Q: The target is a HEPN domain-containing protein from unclassified Euryarchaeota, and the binder is a 69-residue minibinder. How does the starting design sit on it?

Target sequence: MARRKSSLAASEEWFRKARRNLRVANANLDAGFVDVAAFYAQQAAEFALKALQIHRTGQFGRIHDLTRLSRELSAPPRILKLAALVTPAYVAARYPDAGGKITRRLAESMMEAARRIVRWVRRQMV

Starting binder sequence: QDIFYLLLSLMKRANENGEFYREDFEDIIEVFFDLGYLTEEEYKALLYLYNTIIKSSKSDDDDDDDDDD

Here is the predicted structure of the unmutated complex.
């Protein structure tokens, strides 16, 4: 009982941060900072999935592989594909010497994917 | 597009520090190909690199615990 209350509060805090990261992503895309927008989209998806992990298990791991995290949360194939799409954005932002660039087209797709993941998580937490 | 090099960078990081489970990288490559971000040649090249470098390296890591070479 007490552990579940503590996990619910932590889960809601992580989910609130996921939604804030979506707002930050949108603002940066509108301002033309495409790579920053993609990074915050990835962070929003990660925080949402970790909110669900905390909601269900009371703990979370340090996995950046959103496809693995989504699979562990029993996400349907549609959500697994969205997680796979968003995952590379974290490499582009974390490692400045990483090859490749995120185009506006890809960043827009990553943002939509993140929104769908966040919505799916919300439905799972009711 | 530079997606080929982005995914190559992801594969390198997975190989170097274990941040990803190596088997999940194949699913990522497939998604990007299905969505039209990769040419067929880029897709084949990424799969080749995954199968010969990442999968082989994972197998060698499992066996290295018994040998000191």
């Amino acid at each position: 009982m007490a552990r579940r209350k503590s996990s619910l509060a932590a889960s809601e805090e992580w989910f609130r941060k996921a939604r804030r990261n979506l707002r930050v992503a949108n603002a940066n895309l509108d301002a033309g900072f495409v790579d920053v927008a993609a990074f915050y989209a990835q962070q929003a998806a990660e925080f949402a999935l970790k909110a669900l992990q905390i909601h269900r298990t009371g703990q979370f791991g340090r996995i950046h592989d959103l496809t693995r995290l989504s699979r562990e949360l029993s996400a349907p194939p549609r959500i697994l594909k969205l997680a796979a799409l968003v995952t590379p954005a974290y490499v582009a932002a974390r490692y400045p010497d990483a090859g490749g660039k995120i185009t506006r087209r890809l960043a827009e797709s990553m943002m939509e994917a993140a929104r769908r993941i966040v919505r799916w998580v919300r439905r799972q937490m009711v | 597009q530079d997606i080929f090099y982005l995914l190559l960078s992801l594969m390198k990081r997975a190989n170097e520090n274990g941040e990803f489970y190596r088997e999940d990288f194949e699913d990522i490559i497939e998604v990007f190909f299905d969505l039209g971000y990769l040419t067929e040649e880029e897709y084949k090249a990424l799969l080749y690199l995954y199968n010969t470098i990442i999968k082989s390296s994972k197998s060698d890591d499992d066996d290295d615990d018994d040998d000191d070479d």

A: Everything here, from the structures to the binding effects, is computed; nothing has been measured. In the model, two binder helices and the loop joining them cover the target. On helix 1, Leu6, Leu7 and Leu10 lie against target Pro88, Val91 and Ala92, while Tyr5 and Ser9 meet the target loop around Gly99. Arg13 pairs with target Asp97. In the binder's loop, Glu19 forms a salt bridge with target Arg94. On helix 2, Ile28, Val31, Phe32 and Leu35 cover target Lys81, Ala84, Leu85, Pro88 and Leu106. Tyr37, just beyond, touches Leu106 and hydrogen-bonds to Ser109. This design is the first reference.

Q: Take a variant with four mutations: Asp2 to His, Tyr21 to Asn, Ile28 to Glu and Tyr37 to Asp. How does it fare?

A: It ranks far worse by prediction, so the reference stays. The model finds no dependable placement, which leaves no new contacts to read. In the reference, Ile28 sits on target Ala84 and Thr87, and Tyr37 on Leu106. Both mutations put negative charge where the binder had largely nonpolar contact, a plausible cause, though the four are not separated.

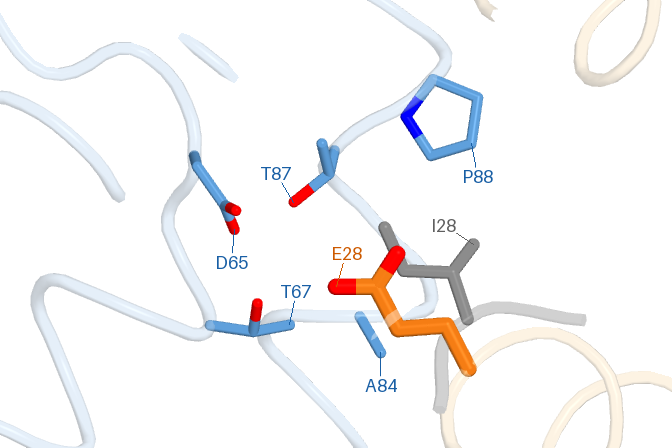
Ile28 to Glu, laid onto the earlier design's pose, with the old side chain gray, the new one orange and target residues including Ala84 and Thr87 blue. Throughout, dashed lines are the polar contacts of just the one model drawn; a bond that most other predictions lack is treated as absent in the text.

Q: What about Tyr5 to Leu on helix 1 together with Val31 to Ile on helix 2?

A: This pair scores below the reference in the model and is not kept. Leu5 only grazes target Ala98, Gly99 and Gly100, whereas Tyr5 rests firmly on Gly99. Ile31 loses Lys81 and keeps a marginal touch on Ala84. The thinner contact at both sites may explain the drop, but neither mutation can be blamed alone.

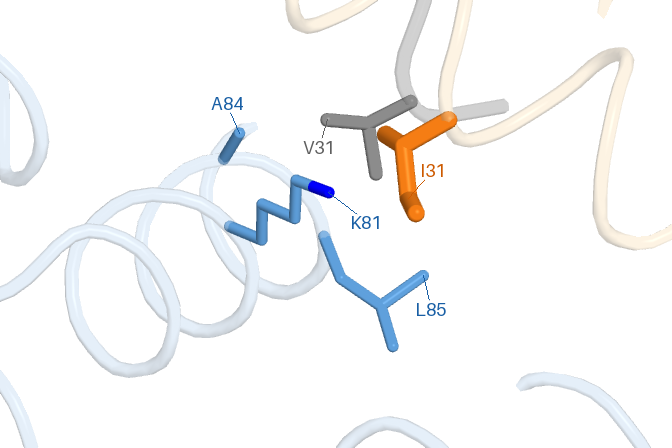
Val31 to Ile beside target Lys81, Ala84 and Leu85.

Q: And Leu6 to Asn with Phe32 to Met?

A: The variant is predicted to destabilize the complex by a large margin, and the reference holds. Leu6 had covered target Pro88 and Ala92; Phe32 had filled the space by Leu85, Pro88 and Leu106. No reliable pose emerges with the replacements. Asn is polar and suits a greasy patch poorly, while Met gives up an aromatic ring, so either change could contribute.

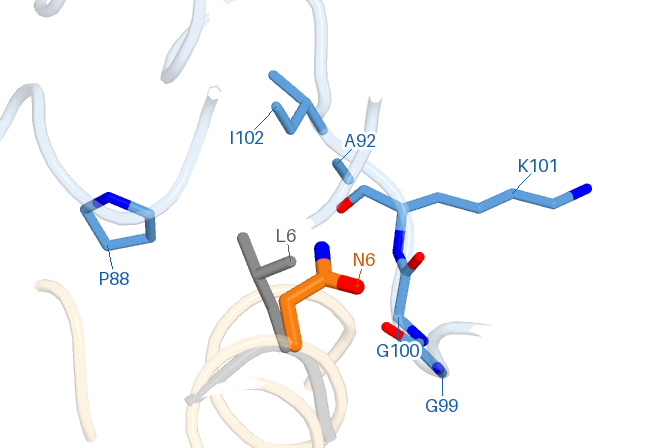
Leu6 to Asn, laid onto the earlier design's pose, near target residues including Pro88 and Ala92.

Q: Next come Tyr5 to Ile, Leu6 to Pro, Glu19 to Asn and Val31 to Phe. What does the model say?

A: It is much less likely to bind, by the model, and is dropped. Again the placement is too uncertain for contacts to be compared. The likeliest single problem is Pro6, since proline inside a helix tends to disrupt it. Asn19 also lacks the charge that Glu19 offers target Arg94, and Phe31 is much bulkier than the Val that met Lys81 and Ala84.

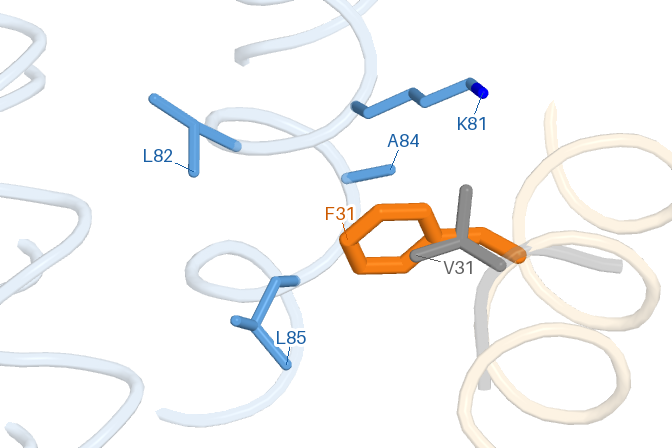
Val31 to Phe, laid onto the earlier design's pose, by target Lys81, Leu82, Ala84 and Leu85.

Q: Suppose Asp2 becomes Asn and Phe20, in the loop, becomes Met?

A: The variant ranks level with the reference, which is retained. Asn2 still touches target Lys101 but leaves Gly100. Met20 stays on Asp65 and loses Thr87 and Tyr90, and the unchanged Tyr5 comes off Gly99. Contact shrinks without a predicted cost, which suggests that these particular touches matter little.

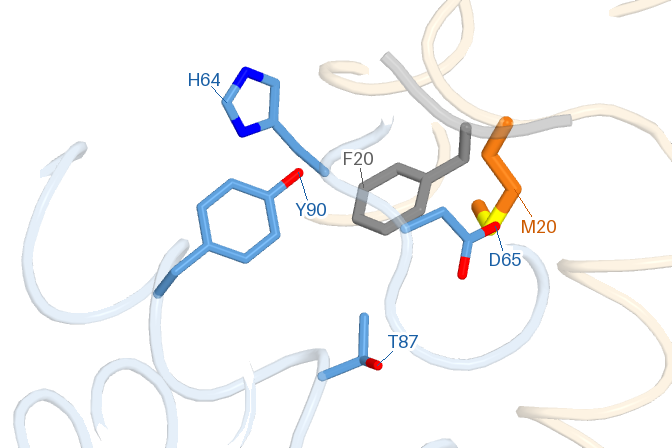
Phe20 to Met near target His64, Asp65, Thr87 and Tyr90.

Q: How about Glu19 to Phe, Phe20 to Asn and Leu35 to Phe?

A: No clear change is predicted, so the reference is unchanged. Phe19 gives up the salt bridge with target Arg94 and lies on Asp65 instead, while Asn20 has no lasting contact. Phe35 remains on Leu85, where Val31 now joins it. The gains and losses may offset each other; the contacts do not settle it.

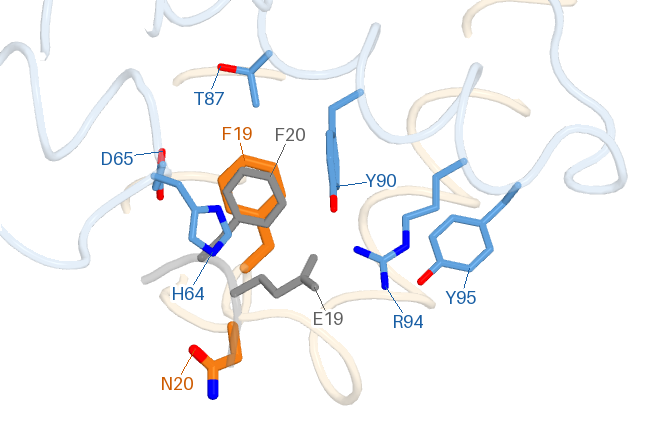
Glu19 to Phe and Phe20 to Asn among target residues including Asp65, Tyr90 and Arg94.

Q: Now Asn17 to Ser, Glu19 to Arg, Phe20 to Val and Phe32 to Leu?

A: These are computed to be unfavorable together, and the variant is set aside. The binder adopts a different pose. Leu32 touches target Ala84 rather than Leu85, Pro88 and Leu106, and Ser17 makes no steady contact. Arg19 trades the salt bridge with Arg94 for a faint touch on Tyr95 and Pro96. Placing positive charge near Arg94 probably does not help, though the shifted pose blurs any single cause.

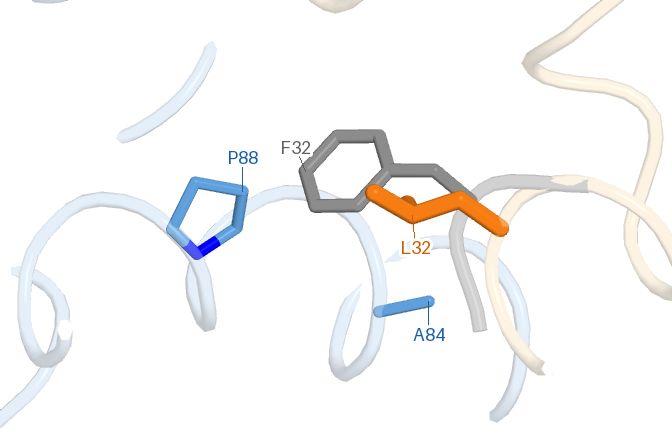
Phe32 to Leu, with the old binder laid onto the new pose, near target Ala84 and Pro88.

Q: Then Tyr5 to Gln beside Leu6 to Thr?

A: The pair ranks worse, and the reference remains. There is no trustworthy pose, so the new contacts are unknown. Both replacements are more polar, and Thr6 is also smaller than the Leu that covered target Pro88 and Ala92. That loss of nonpolar surface is a reasonable suspect.

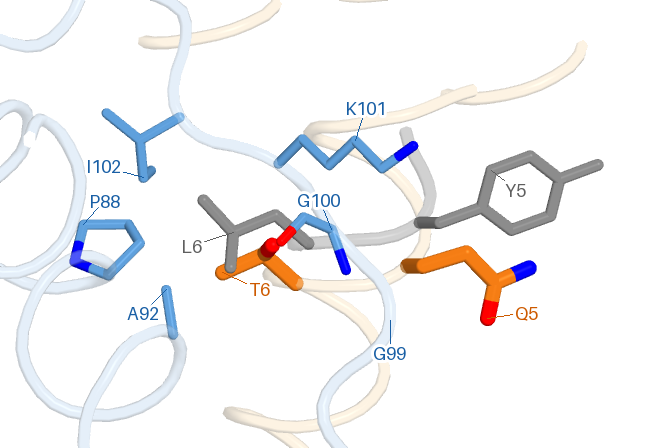
Leu6 to Thr and Tyr5 to Gln near target residues including Pro88, Ala92 and Gly99.

Q: What if Tyr5 to Gln comes instead with Asp2 to Ser, Tyr21 to Gln and Leu35 to Thr?

A: The model scores it about even with the reference, which stays. Ser2 keeps target Gly100 and Lys101 and adds a hydrogen bond to the Lys101 backbone. Gln5, Gln21 and Thr35 make only slight contact, while Leu6 gains Ile102. Gln5 is thus tolerated in this company, which casts more suspicion on Thr6 in the previous variant without proving it.

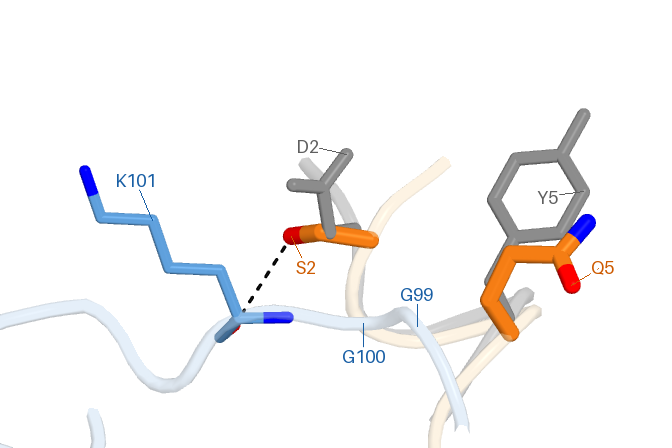
Asp2 to Ser and Tyr5 to Gln by target Gly99, Gly100 and Lys101.

Q: Consider Leu10 to Gln on helix 1 and Tyr37 to Phe after helix 2.

A: Together they are predicted to stabilize the complex by a large margin, and this variant becomes the reference. Gln10 still covers target Pro88 and Val91, and its side chain adds a hydrogen bond to the Pro88 backbone. Phe37 loses the hydrogen bond to Ser109 but packs against Arg105, Leu106 and Ser109. A polar end on a chain long enough to keep its nonpolar contact may suit position 10, but the two mutations' shares are unknown.

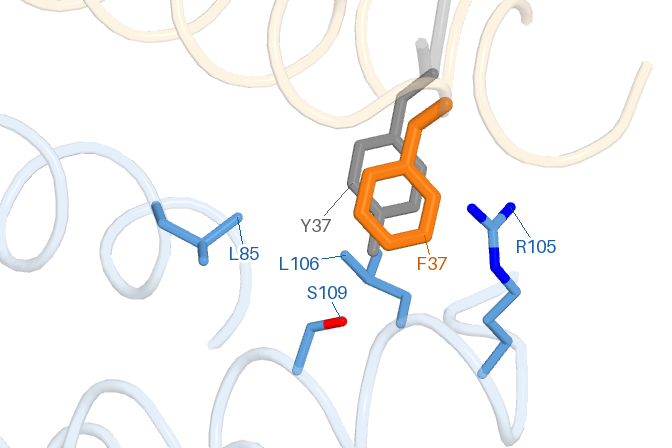
Tyr37 to Phe near target Leu85, Arg105, Leu106 and Ser109.

Q: On that new reference, what do Glu19 to Asp and the binder's own Asp65 to Glu do?

A: Almost nothing, by the model, so the reference is kept. Asp19 retains the salt bridge with target Arg94 and the hydrogen bond to Tyr95, losing only some packing on Arg94. Binder residue 65 has no steady contact with either side chain. Both mutations preserve negative charge, which fits the flat result.

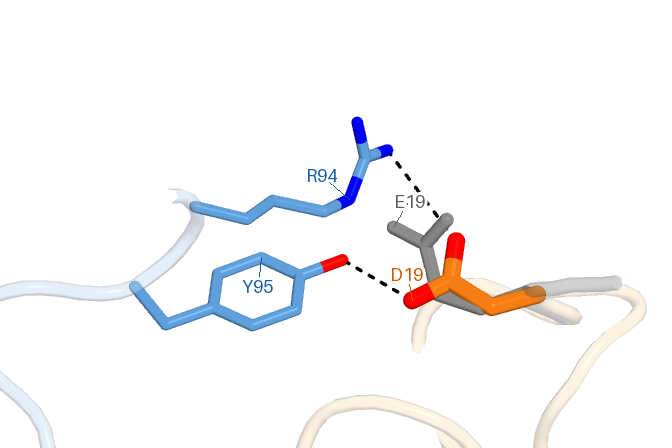
Glu19 to Asp beside target Arg94 and Tyr95.

Q: Try Tyr5 to Phe, Gln10 to Tyr, Phe20 to His and Ile28 to Glu.

A: This variant scores far below the reference and goes no further. Several contacts actually grow: Phe5 lies on target Gly99, and Tyr10 hydrogen-bonds to Asp65 and Thr87. His20, however, loses its steady contact, and Glu28, though hydrogen-bonded to Thr67, comes near the like-charged Asp65. That repulsion may contribute, but the contacts alone do not explain so large a fall.

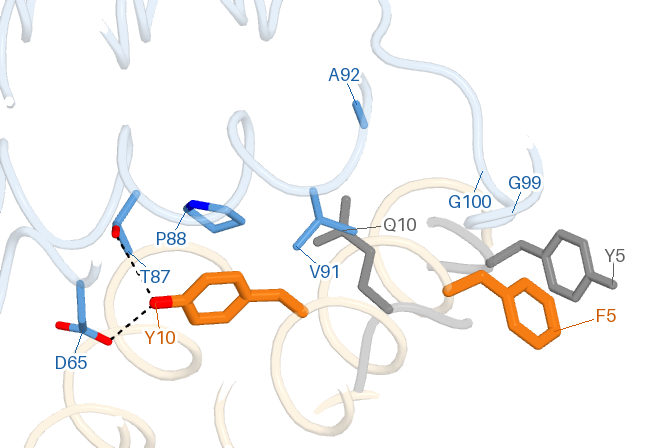
Gln10 to Tyr and Tyr5 to Phe near target residues including Thr87, Pro88, Val91 and Gly99.

Q: What follows from Arg13 to Lys, Glu19 to Asp, Glu23 to Tyr and binder Asp65 to Glu?

A: The variant ranks better and becomes the reference. Lys13 keeps the salt bridge with target Asp97 and also packs on Asp97 and Ala98. Tyr23 reaches Tyr90 and Val91, where Glu23 had no steady contact. Asp19 and Glu65 made no difference as a pair earlier, so the predicted gain more likely comes from Lys13, Tyr23 or both. An aromatic ring is a natural match for Tyr90 and Val91.

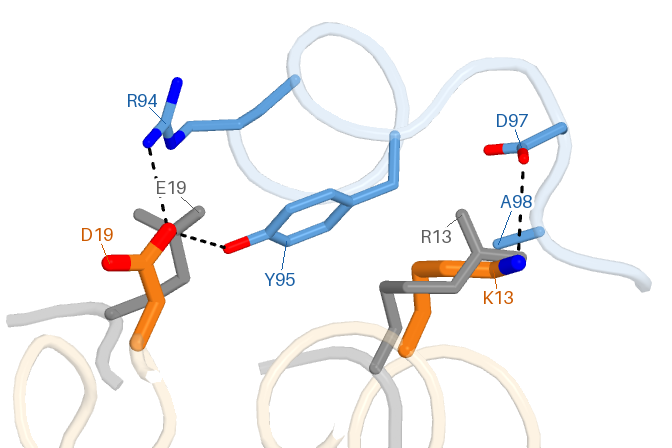
Arg13 to Lys and Glu19 to Asp near target Arg94, Tyr95, Asp97 and Ala98.

Q: And Ser9 to Phe, Ala14 to Gln and Asp19 to Ala on top of that?

A: They are computed to be strongly unfavorable, and the reference survives. Phe9 packs on target Val91, Tyr95 and Ala98 but leaves Gly99. Gln14 has no steady contact, and Ala19 cannot make the salt bridge with Arg94. Lys13, though not mutated, loses Asp97 too. Losing two charge pairs may outweigh the extra aromatic contact.

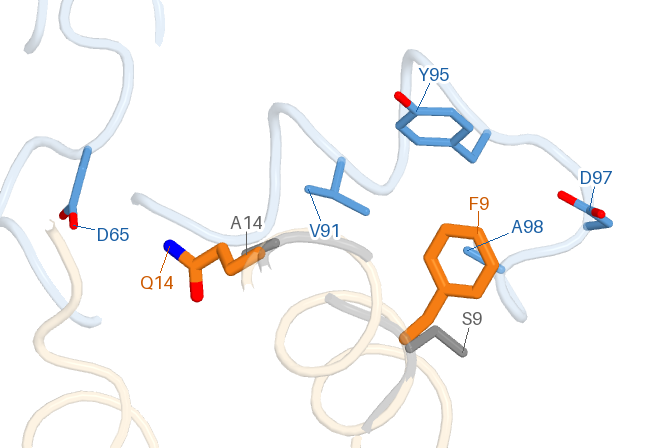
Ser9 to Phe and Ala14 to Gln, with the old binder laid onto the new pose, near target residues including Val91, Tyr95 and Ala98.

Q: Now Asp2 to Pro, Asp27 to Leu and Leu35 to Glu?

A: By the model this variant is more likely to bind, and it takes over as the reference. Pro2, at the start of helix 1, packs on target Thr103 and shares a backbone hydrogen bond with Lys101. Leu27 swaps a salt bridge with Arg71 for nonpolar contact with Ala84. At position 35, the side chain's packing on Leu85 gives way to a hydrogen bond from the binder backbone to Arg105. Leu27 matches its nonpolar neighbor, but no mutation can claim the gain.

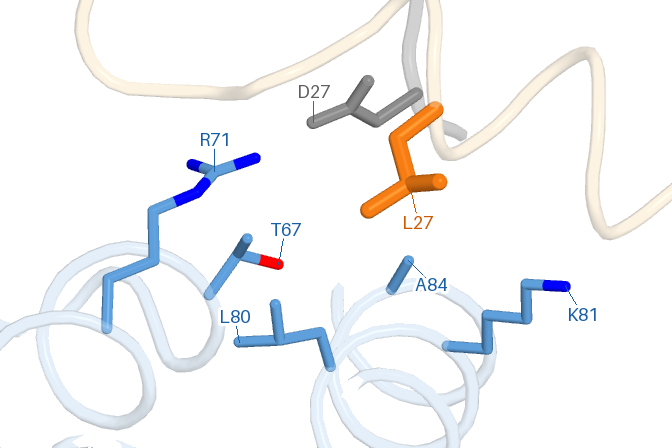
Asp27 to Leu near target residues including Arg71, Lys81 and Ala84.

Q: Does anything change with Phe4 to Val, Asp34 to Glu and Asp68 to Ala?

A: Little does; the variant ranks about the same, and the reference stands. Glu34 forms a salt bridge with target Lys81 that the shorter Asp34 lacks, but Pro2 loses Thr103. Positions 4 and 68 have no steady contact before or after. The added charge pair evidently brings no clear predicted benefit in this combination.

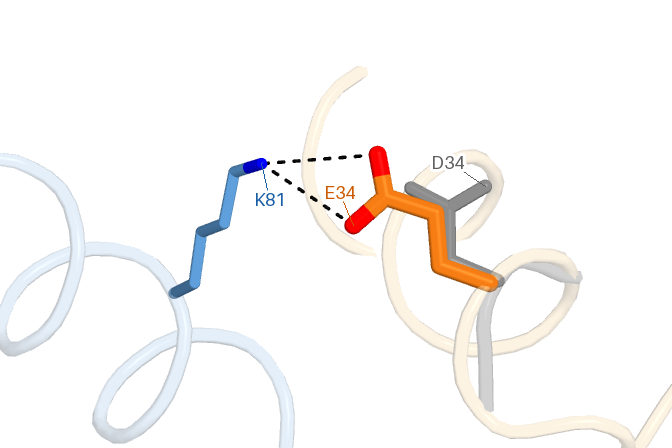
Asp34 to Glu beside target Lys81.

Q: Finally, Tyr5 to His, Ala14 to Thr, Asp19 to Leu and Phe37 to Asp?

A: The variant is predicted to destabilize the complex severely, so the reference is unchanged. The pose shifts. Asp37 pairs with target Lys81 but abandons Arg105, Leu106 and Ser109; Leu19 loses the Arg94 salt bridge, and His5 has no steady contact. Trading nonpolar packing for one charge pair at position 37 looks costly, though the other mutations share the blame.

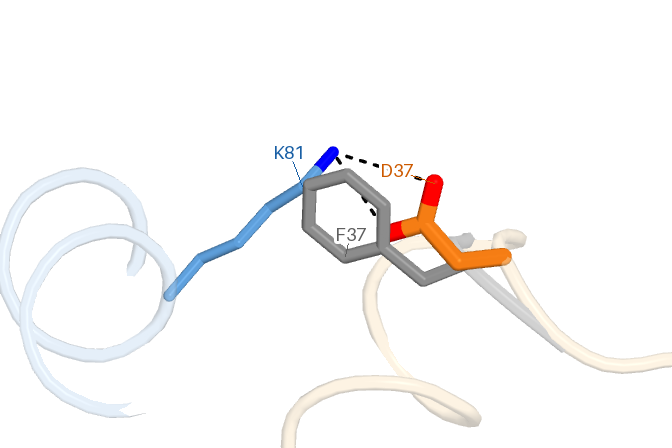
Phe37 to Asp, with the old binder laid onto the new pose, near target Lys81.

Q: Which design ends up best?

A: The variant with Pro2, Leu27 and Glu35, built on the earlier gains, is the overall best, and it ranks far better than the starting design in the predictions.

Final binder sequence: QPIFYLLLSQMKKANENGDFYRYDFELIIEVFFDEGFLTEEEYKALLYLYNTIIKSSKSDDDDDEDDDD

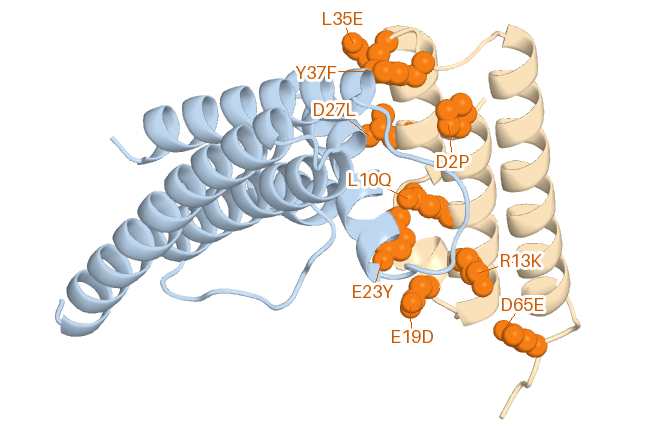
The whole final complex, with the target pale blue, the binder pale orange and the side chains that differ from the start shown as orange spheres.

Q: So what does this target want from a binder?

A: The predictions favor a nonpolar core with charges placed around it. Leu6 and Phe32 look important: every replacement tried at either sits in a variant that ranks worse, always alongside other mutations. Ile28 suits the area by target Ala84 and Thr87, and Glu there appears only in variants that do far worse. Val31 is best left as it is, since neither Ile nor Phe helps. At position 37, Phe is favored and Asp is best avoided.

Around that core, Gln10 can combine nonpolar contact with a hydrogen bond to the Pro88 backbone, and Tyr23 suits Tyr90 and Val91. Lys13 pairs with Asp97. A negative residue at position 19 answers Arg94, and Asp or Glu serves equally well; Phe was once tolerated there, so the charge is favored rather than proven essential. Small Ser9 fits beside Ala98 and Gly99.

Positions 2, 20 and 35 are more forgiving, and Tyr5 accepts Gln in one combination, though no replacement for it improves the ranking. Above all, the predictions advise against putting negative charge near target Asp65, proline in the middle of helix 1, or a new salt bridge in place of nonpolar packing at position 37.